Student: An arginine, long and positively charged, sits in a loop of our target, a CUB domain from the Drosophila melanogaster cubilin homolog.

The target is: CDEKISLNGSSRYVYSKFNNAGGYQNDLDCQIVFRVNPDQQISVEFSNFHVQDTDGCRSDYVELRDGGGTFADIIGRFCGQNQPPTLRTTRHTLYMRFVTDNKVTDTGFQVTINAI

The starting nanobody, numbered sequentially along its chain, is: EVQLVESGGGQVETGGSLRLSCQASGSVSSIYAMAWFRQRPGKEREFVATIYPRLPYETYGSSVKGRFTISRDNAKSTVYLQMNSLKPEDTAVYYCYALLNASQSWGQGTQVTVSS

The predicted pose of the binder on its target:
């Protein structure tokens, strides 16, 4: 479930693959890279954020990094029922990793990406 | 670990202004972003604004853009929320938030009440 998504001329993109009323899948480790034009940055807005919180995001979590891969500076790791704040990268790429375990899930989340 | 203390809440008439303060202490050099959230009566906690201690950006929720201004005083490790043109629907508990790598800190909240 690894993806690379480019906003070709678009200023706004809605990523909703994990926003599921029946619950997100177990045993995910999905890595998604969002890319905008090199002279732009990315604004990241979560909505409908419901991710299981086990021991401070140890089992299910969304991780964001400011850049295009696992070497990029970490922005944060998120779970639970409080949506993350709207955040902005310093780079033209954003790394998002969604990790889930083999237990009960929740309804997930939607993320809106704006090229800015 | 970061501790956050909000102040400046209170009651104000429609059209009025208030300035909220959030003082951070502890590992403040590790903060990536600070934000304000609010929780209106009967609603989920919602994003208001984000600021970055080391970057020249601010981000606002659509319902407050143009009316609220987030700012910082790095010497005092303090973030402010200037709230102008207040409306009854701005009545909420306002929470300060700090994002540090994989962890998050919340303040205790400060009540803002806007009377009609």
């Amino acid at each position: 479930c690894d993806e690379k998504i480019s906003l070709n001329g678009s200023s706004r993109y809605v990523y909703s693959k994990f926003n599921n009323a029946g619950g997100y899948q177990n045993d995910l480790d999905c890595q998604i890279v969002f890319r905008v034009n090199p002279d732009q940055q990315i604004s990241v807005e979560f909505s409908n954020f419901h991710v299981q919180d086990t021991d401070g995001c140890r089992s299910d979590y969304v991780e964001l990094r400011d850049g295009g891969g696992t070497f990029a500076d970490i922005i944060g790791r998120f779970c639970g029922q409080n949506q993350p704040p709207t955040l902005r990268t310093t780079r033209h790429t954003l790394y998002m990793r969604f990790v889930t375990d083999n237990k009960v899930t929740d309804t997930g989340f939607q993320v809106t990406i704006n090229a800015i | 670990e970061v501790q956050l203390v909000e102040s400046g809440g209170g009651q104000v008439e429609t059209g009025g202004s208030l300035r909220l303060s959030c003082q951070a202490s502890g590992s403040v050099s590790s903060i990536y972003a600070m934000a304000w959230f609010r929780q209106r009566p009967g609603k989920e906690r919602e994003f208001v604004a984000t600021i970055y201690p080391r970057l020249p950006y601010e981000t606002y929720g659509s319902s407050v853009k143009g009316r609220f201004t987030i700012s910082r005083d790095n010497a005092k490790s303090t973030v402010y929320l200037q709230m102008n043109s207040l409306k009854p629907e701005d009545t909420a508990v306002y929470y300060c938030y700090a994002l540090l790598n994989a962890s998050q800190s919340w303040g205790q909240g400060t009540q803002v009440t806007v009377s009609s």

Tutor: All structures and binding effects here are computed, not measured, and rest on a model's assessment of the interface. Each round modifies the parent, the best design so far, and only improvements carry forward.

Student: What does p.Tyr32Asn + p.Leu99Ile do, in the binder's CDR1 and CDR3?

Tutor: Predicted binding is reduced. Neither this variant nor the starting design docks reliably, so contacts cannot explain why.

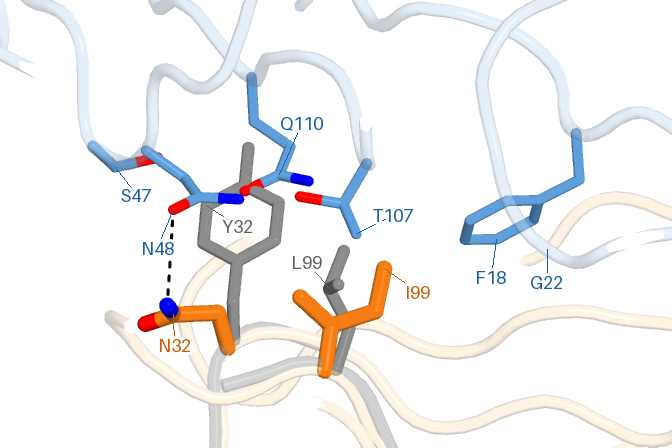
The p.Tyr32Asn + p.Leu99Ile substitutions, with the old binder laid onto the new pose, show old side chains in gray, new ones in orange and target residues, including Phe18 and Asn48, in blue. Each close-up shows one of several predicted models, with close polar atoms joined by dashes; the text goes by what most predictions agree on, which may be fewer bonds.

Student: And p.Ala33Gly, in CDR1?

Tutor: Predicted affinity is lower. Glycine removes a methyl group and loosens the backbone, but without a settled pose the cause is unclear.

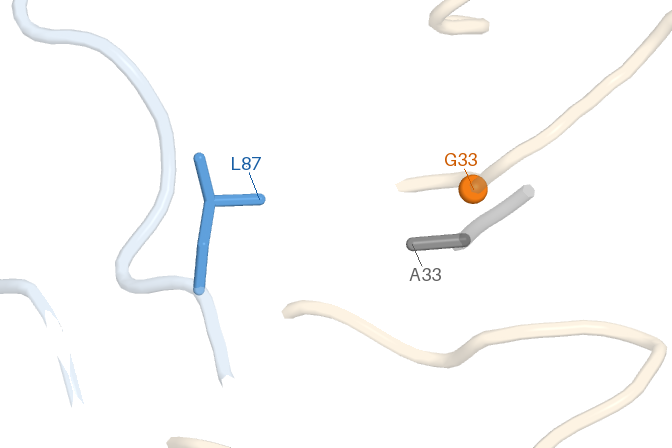
Here p.Ala33Gly appears with target Leu87.

Student: What about p.Tyr52Phe + p.Ala102Leu, in CDR2 and CDR3?

Tutor: Predicted binding is greatly improved, making this the parent. A credible pose emerges, with Phe52 against target Leu87 and Arg88, and Leu102 against target Ile74 and Arg77. Both nonpolar side chains plausibly suit these aliphatic residues and arginine stems, though neither substitution can take sole credit.

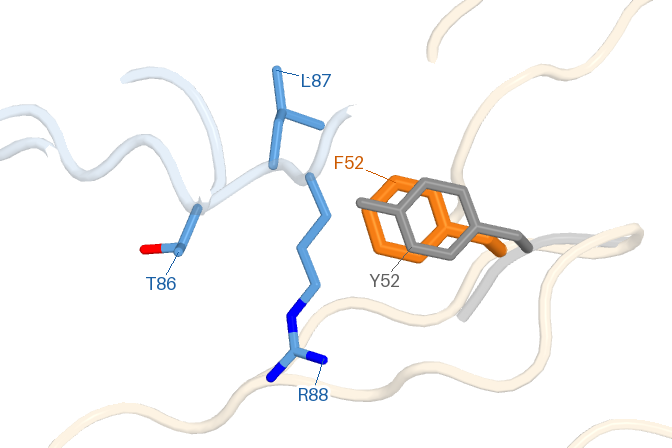
The p.Tyr52Phe substitution is shown with target Thr86, Leu87 and Arg88.

Student: How does p.Tyr57Ser + p.Glu58Gln fare in CDR2?

Tutor: It is predicted to strengthen binding, and both substitutions are kept. Tyr57 hydrogen-bonds to target Gln41 and rests against target Arg88; Ser57 keeps the Arg88 contact and hydrogen-bonds to that arginine instead, which may be the benefit. Position 58 makes no lasting contact either way, and its share is unknown.

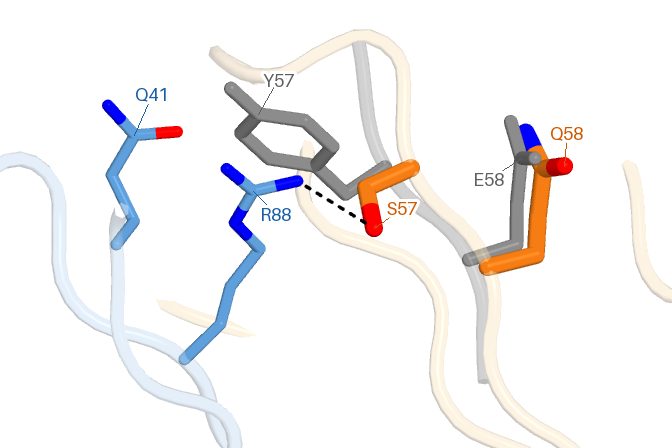
Target Gln41 and Arg88 accompany p.Tyr57Ser + p.Glu58Gln.

Student: What happens with p.Tyr97Trp, in CDR3?

Tutor: Predicted affinity is much lower. Either ring lies against target Pro85, but the binder's Asn101 loses contact with target Ile74. The larger indole may displace the rest of CDR3.

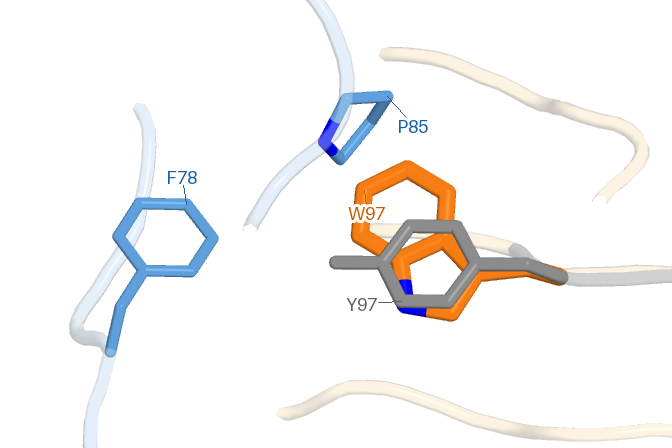
This view shows p.Tyr97Trp with target Phe78 and Pro85.

Student: And p.Tyr32Thr + p.Tyr97Lys?

Tutor: Predicted binding is sharply reduced, and no reliable pose remains. In the parent, Tyr32 touches target Ile75 and hydrogen-bonds to the backbone of target Arg88, while Tyr97 covers target Pro85. Losing either tyrosine could be responsible.

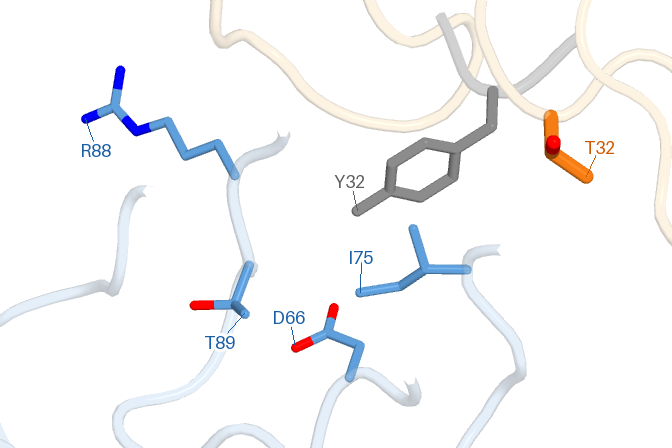
The p.Tyr32Thr substitution appears with target Asp66, Ile75, Arg88 and Thr89.

Student: What comes of p.Leu99Met + p.Leu102Phe, both in CDR3?

Tutor: They are predicted to weaken binding. Position 99 still meets target Ile75, Phe78 and Leu87, and position 102 still meets target Ile74 and Arg77. The binder's Asn101 gains a backbone-to-backbone hydrogen bond with that arginine, but its Gln104 leaves target Phe78. Shape seems to matter as well as hydrophobicity.

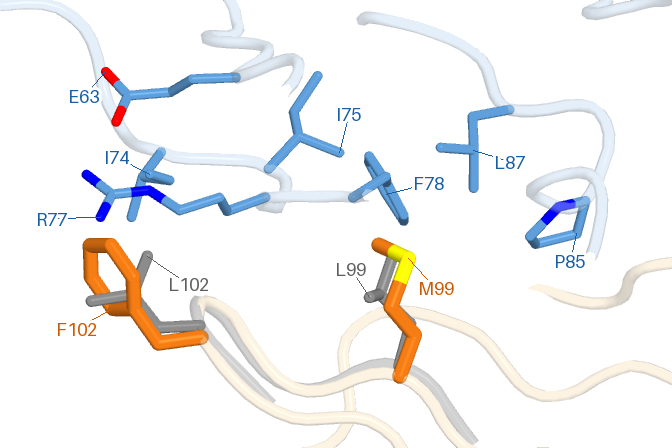
Here p.Leu99Met + p.Leu102Phe is drawn with target residues including Ile74, Ile75, Arg77 and Phe78.

Student: How about p.Leu102Arg?

Tutor: Predicted affinity is far lower. The pose changes, and Arg102 only grazes target His50 and Gln81, whereas leucine sits against target Ile74 and Arg77. A positive charge probably suits neither that isoleucine nor that arginine.

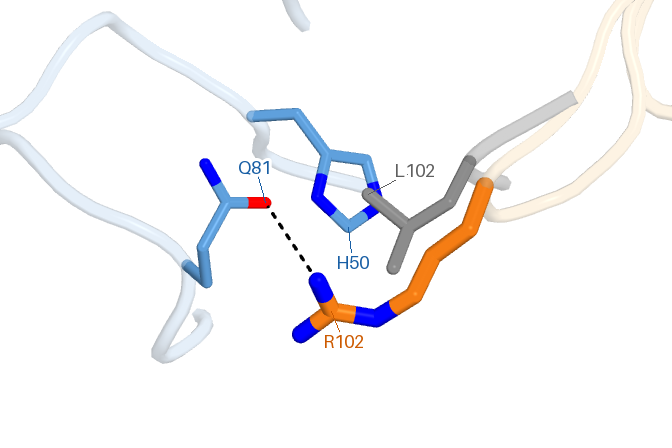
With the old binder laid onto the new pose, p.Leu102Arg appears with target His50 and Gln81.

Student: What does p.Tyr32Trp + p.Asn101Leu give?

Tutor: It is predicted to diminish binding greatly. The two positions keep their respective contacts with target Ile75 and Ile74, but tryptophan lacks tyrosine's hydroxyl, and the hydrogen bond to the target's Arg88 backbone disappears. That is a plausible cause, although Leu101 may contribute.

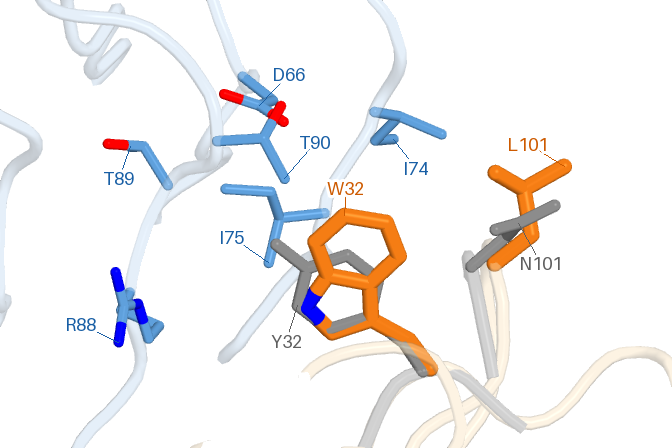
Target residues including Ile74, Ile75 and Arg88 are shown with p.Tyr32Trp + p.Asn101Leu.

Student: And p.Asn101Gly alone, in CDR3?

Tutor: Predicted binding is improved, so this becomes the parent. Asn101 leans on target Ile74, whereas Gly101 merely brushes the target from Ile74 to Arg77. Added packing does not explain the gain; perhaps glycine lets the loop settle with less strain.

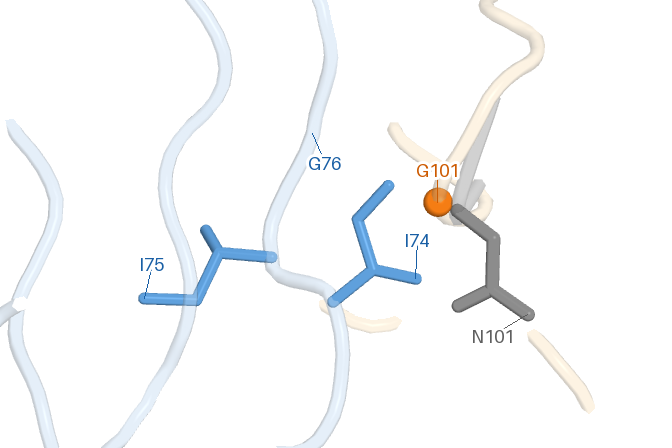
The p.Asn101Gly substitution is drawn with target Ile74, Ile75 and Gly76.

Student: What follows from p.Ser57Tyr + p.Leu100Gln?

Tutor: Predicted affinity is lower. Tyr57 trades serine's hydrogen bond with target Arg88 for one with target Gln41, and the binder's Leu55 also loses its hold on that arginine. Position 100 in CDR3 has no stable contact before or after, so a poorer fit around Arg88 seems the likelier cause.

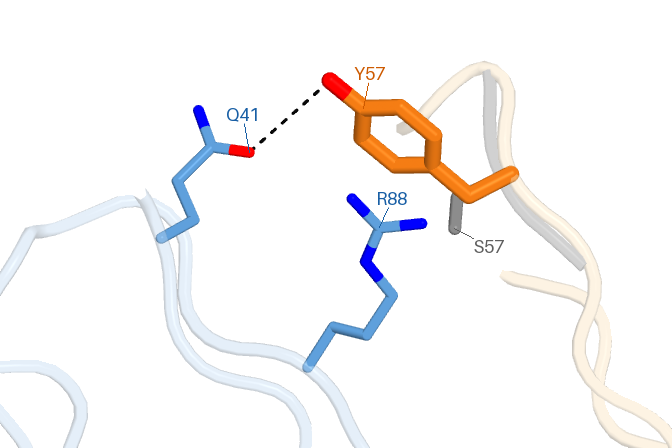
This close-up shows p.Ser57Tyr with target Gln41 and Arg88.

Student: What about p.Ala35Val, in CDR1?

Tutor: It is predicted to weaken binding considerably. Both side chains touch target Pro85, but with valine the binder's Gln104 loses target Phe78, while its Thr59 gains a hydrogen bond to the backbone of target Thr86. The branched side chain may crowd the proline and shift the interface.

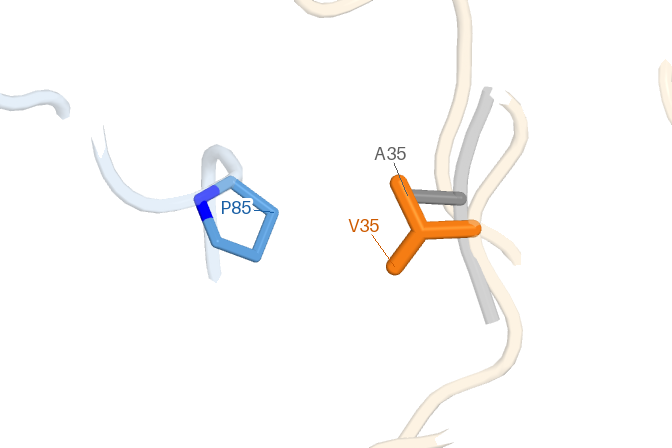
Target Pro85 is shown with p.Ala35Val.

Student: How does the round with p.Ser57Tyr + p.Ser103Arg go?

Tutor: Predicted binding is reduced. Tyr57 still touches target Arg88, but that arginine again loses both serine's hydrogen bond and its contact with the binder's Leu55. Neither residue at CDR3 position 103 engages the target steadily, so suspicion again falls on Tyr57.

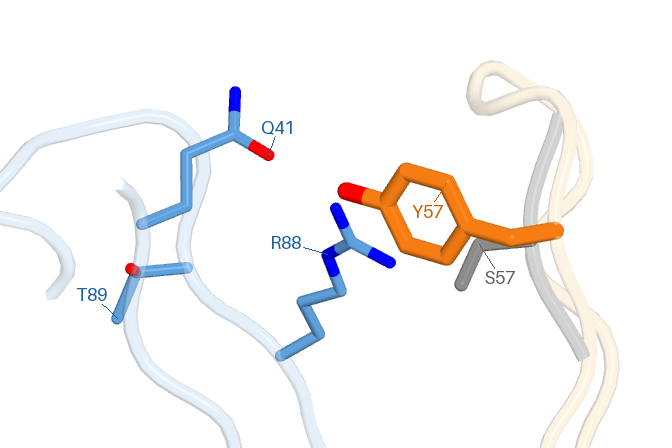
Here p.Ser57Tyr appears with target Gln41, Arg88 and Thr89.

Student: And p.Phe52Tyr + p.Ser57Glu?

Tutor: The pair is predicted to diminish binding. Tyr52 gains a hydrogen bond to the backbone of target Arg88 but loses target Leu87, and Glu57 replaces serine's hydrogen bond with a salt bridge to the same arginine. Polar groups pay to shed water, so these bonds may not repay the lost nonpolar contact.

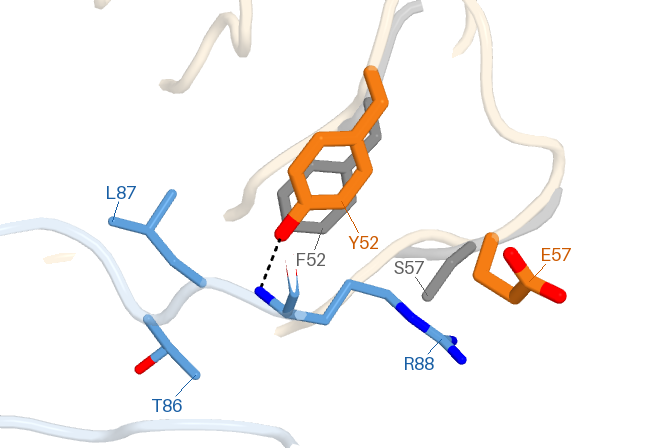
Target Thr86, Leu87 and Arg88 accompany p.Phe52Tyr + p.Ser57Glu.

Student: What is the effect of p.Tyr32Glu?

Tutor: Predicted affinity is much lower, and the binder no longer docks convincingly. This substitution isolates Tyr32, suggesting that a flexible carboxylate cannot replace its ring against target Ile75 or its hydrogen bond to the target backbone.

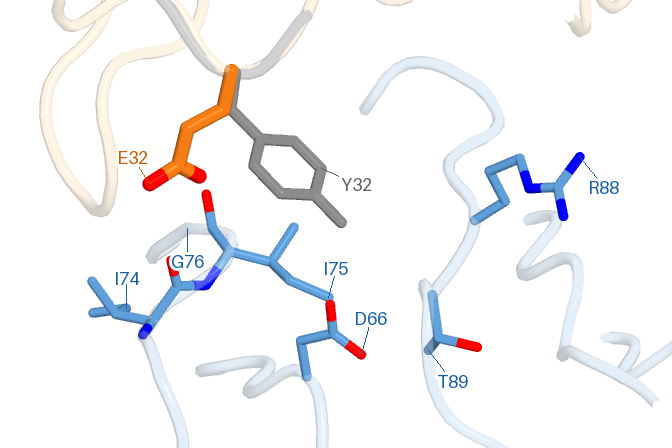
The p.Tyr32Glu variant is laid onto the earlier design's pose, with target residues including Asp66, Ile75 and Arg88.

Student: And p.Tyr97Thr?

Tutor: Predicted binding is greatly reduced. Threonine loses tyrosine's contact with target Pro85. The binder's Leu55 and Leu99 lose target Arg88 and Ile75 respectively, and its Gln104 loses a hydrogen bond to the target's Arg77 backbone, although its Thr59 gains one to the target's Thr86 backbone. Since tryptophan also fares badly, tyrosine's size appears well matched here.

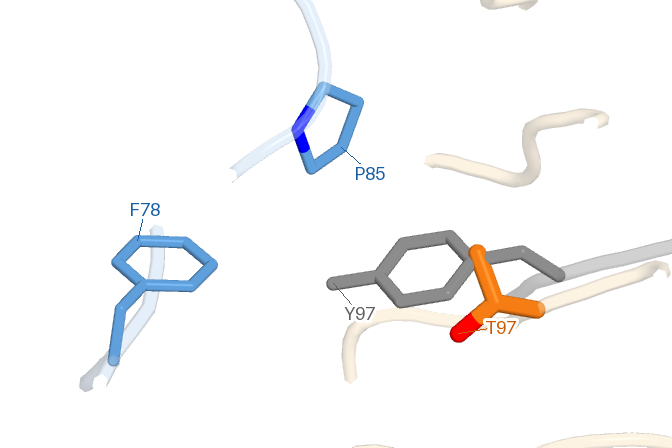
This view shows p.Tyr97Thr with target Phe78 and Pro85.

Student: What does p.Gly101Leu + p.Leu102Ala do?

Tutor: It is predicted to weaken binding markedly. Leu101 presses on target Ile74, which glycine only skims, but Ala102 gives up leucine's contacts with target Ile74 and Arg77. Apparently a leucine one position earlier is no replacement.

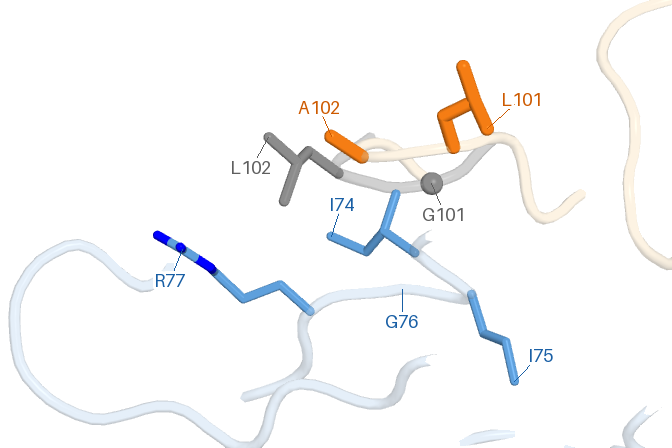
Here p.Gly101Leu + p.Leu102Ala is drawn with target Ile74, Ile75, Gly76 and Arg77.

Student: How about p.Leu55His + p.Leu99Tyr, in CDR2 and CDR3?

Tutor: Predicted affinity is far lower, with no dependable pose. In the parent, Leu55 rests on target Arg88 and Thr90, and Leu99 nestles among target Ile75, Phe78 and Leu87. More polar, rigid rings may fit poorly at either place, but the effects cannot be separated.

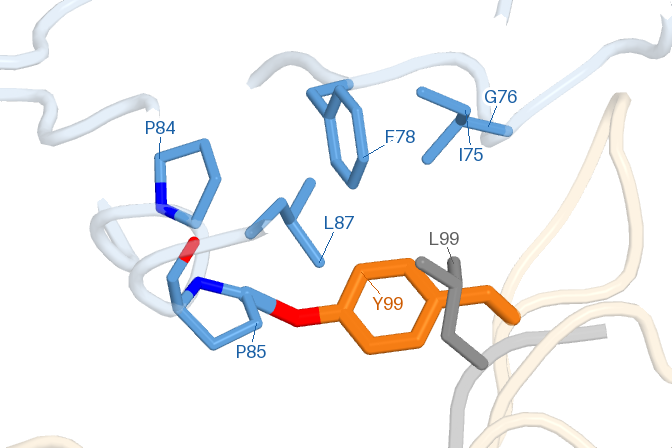
The p.Leu99Tyr substitution appears with target residues including Ile75, Phe78 and Leu87.

Student: Which design is best overall?

Tutor: The one carrying p.Tyr52Phe + p.Tyr57Ser + p.Glu58Gln + p.Asn101Gly + p.Ala102Leu. Its predicted binding is greatly improved over the start, though its modelled interface is only moderately confident.

Its sequence is: EVQLVESGGGQVETGGSLRLSCQASGSVSSIYAMAWFRQRPGKEREFVATIFPRLPSQTYGSSVKGRFTISRDNAKSTVYLQMNSLKPEDTAVYYCYALLGLSQSWGQGTQVTVSS

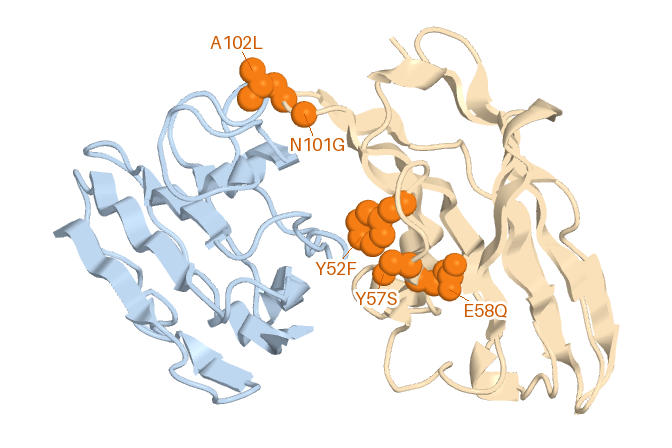
The final complex shows the target in pale blue and the binder in pale orange, with side chains that differ from the start as orange spheres.

Student: So what does this target want from a binder?

Tutor: The predictions favor closely fitted nonpolar side chains: Leu99 against target Ile75, Phe78 and Leu87, and Leu102 against target Ile74 and Arg77, preceded by glycine at 101. Around target Pro85, which the binder's framework Phe37 and Phe47 also touch, they favor small Ala35 and aromatic Tyr97. Around target Arg88, they favor packing from Phe52 and Leu55 with hydrogen bonds from Tyr32 and Ser57, though of these four only Tyr32 is tested alone.

They disfavor glutamate at 32, arginine at 102, extra bulk at 35, and a larger or smaller residue at 97. They also caution against gaining a hydrogen bond or salt bridge at the expense of existing nonpolar packing.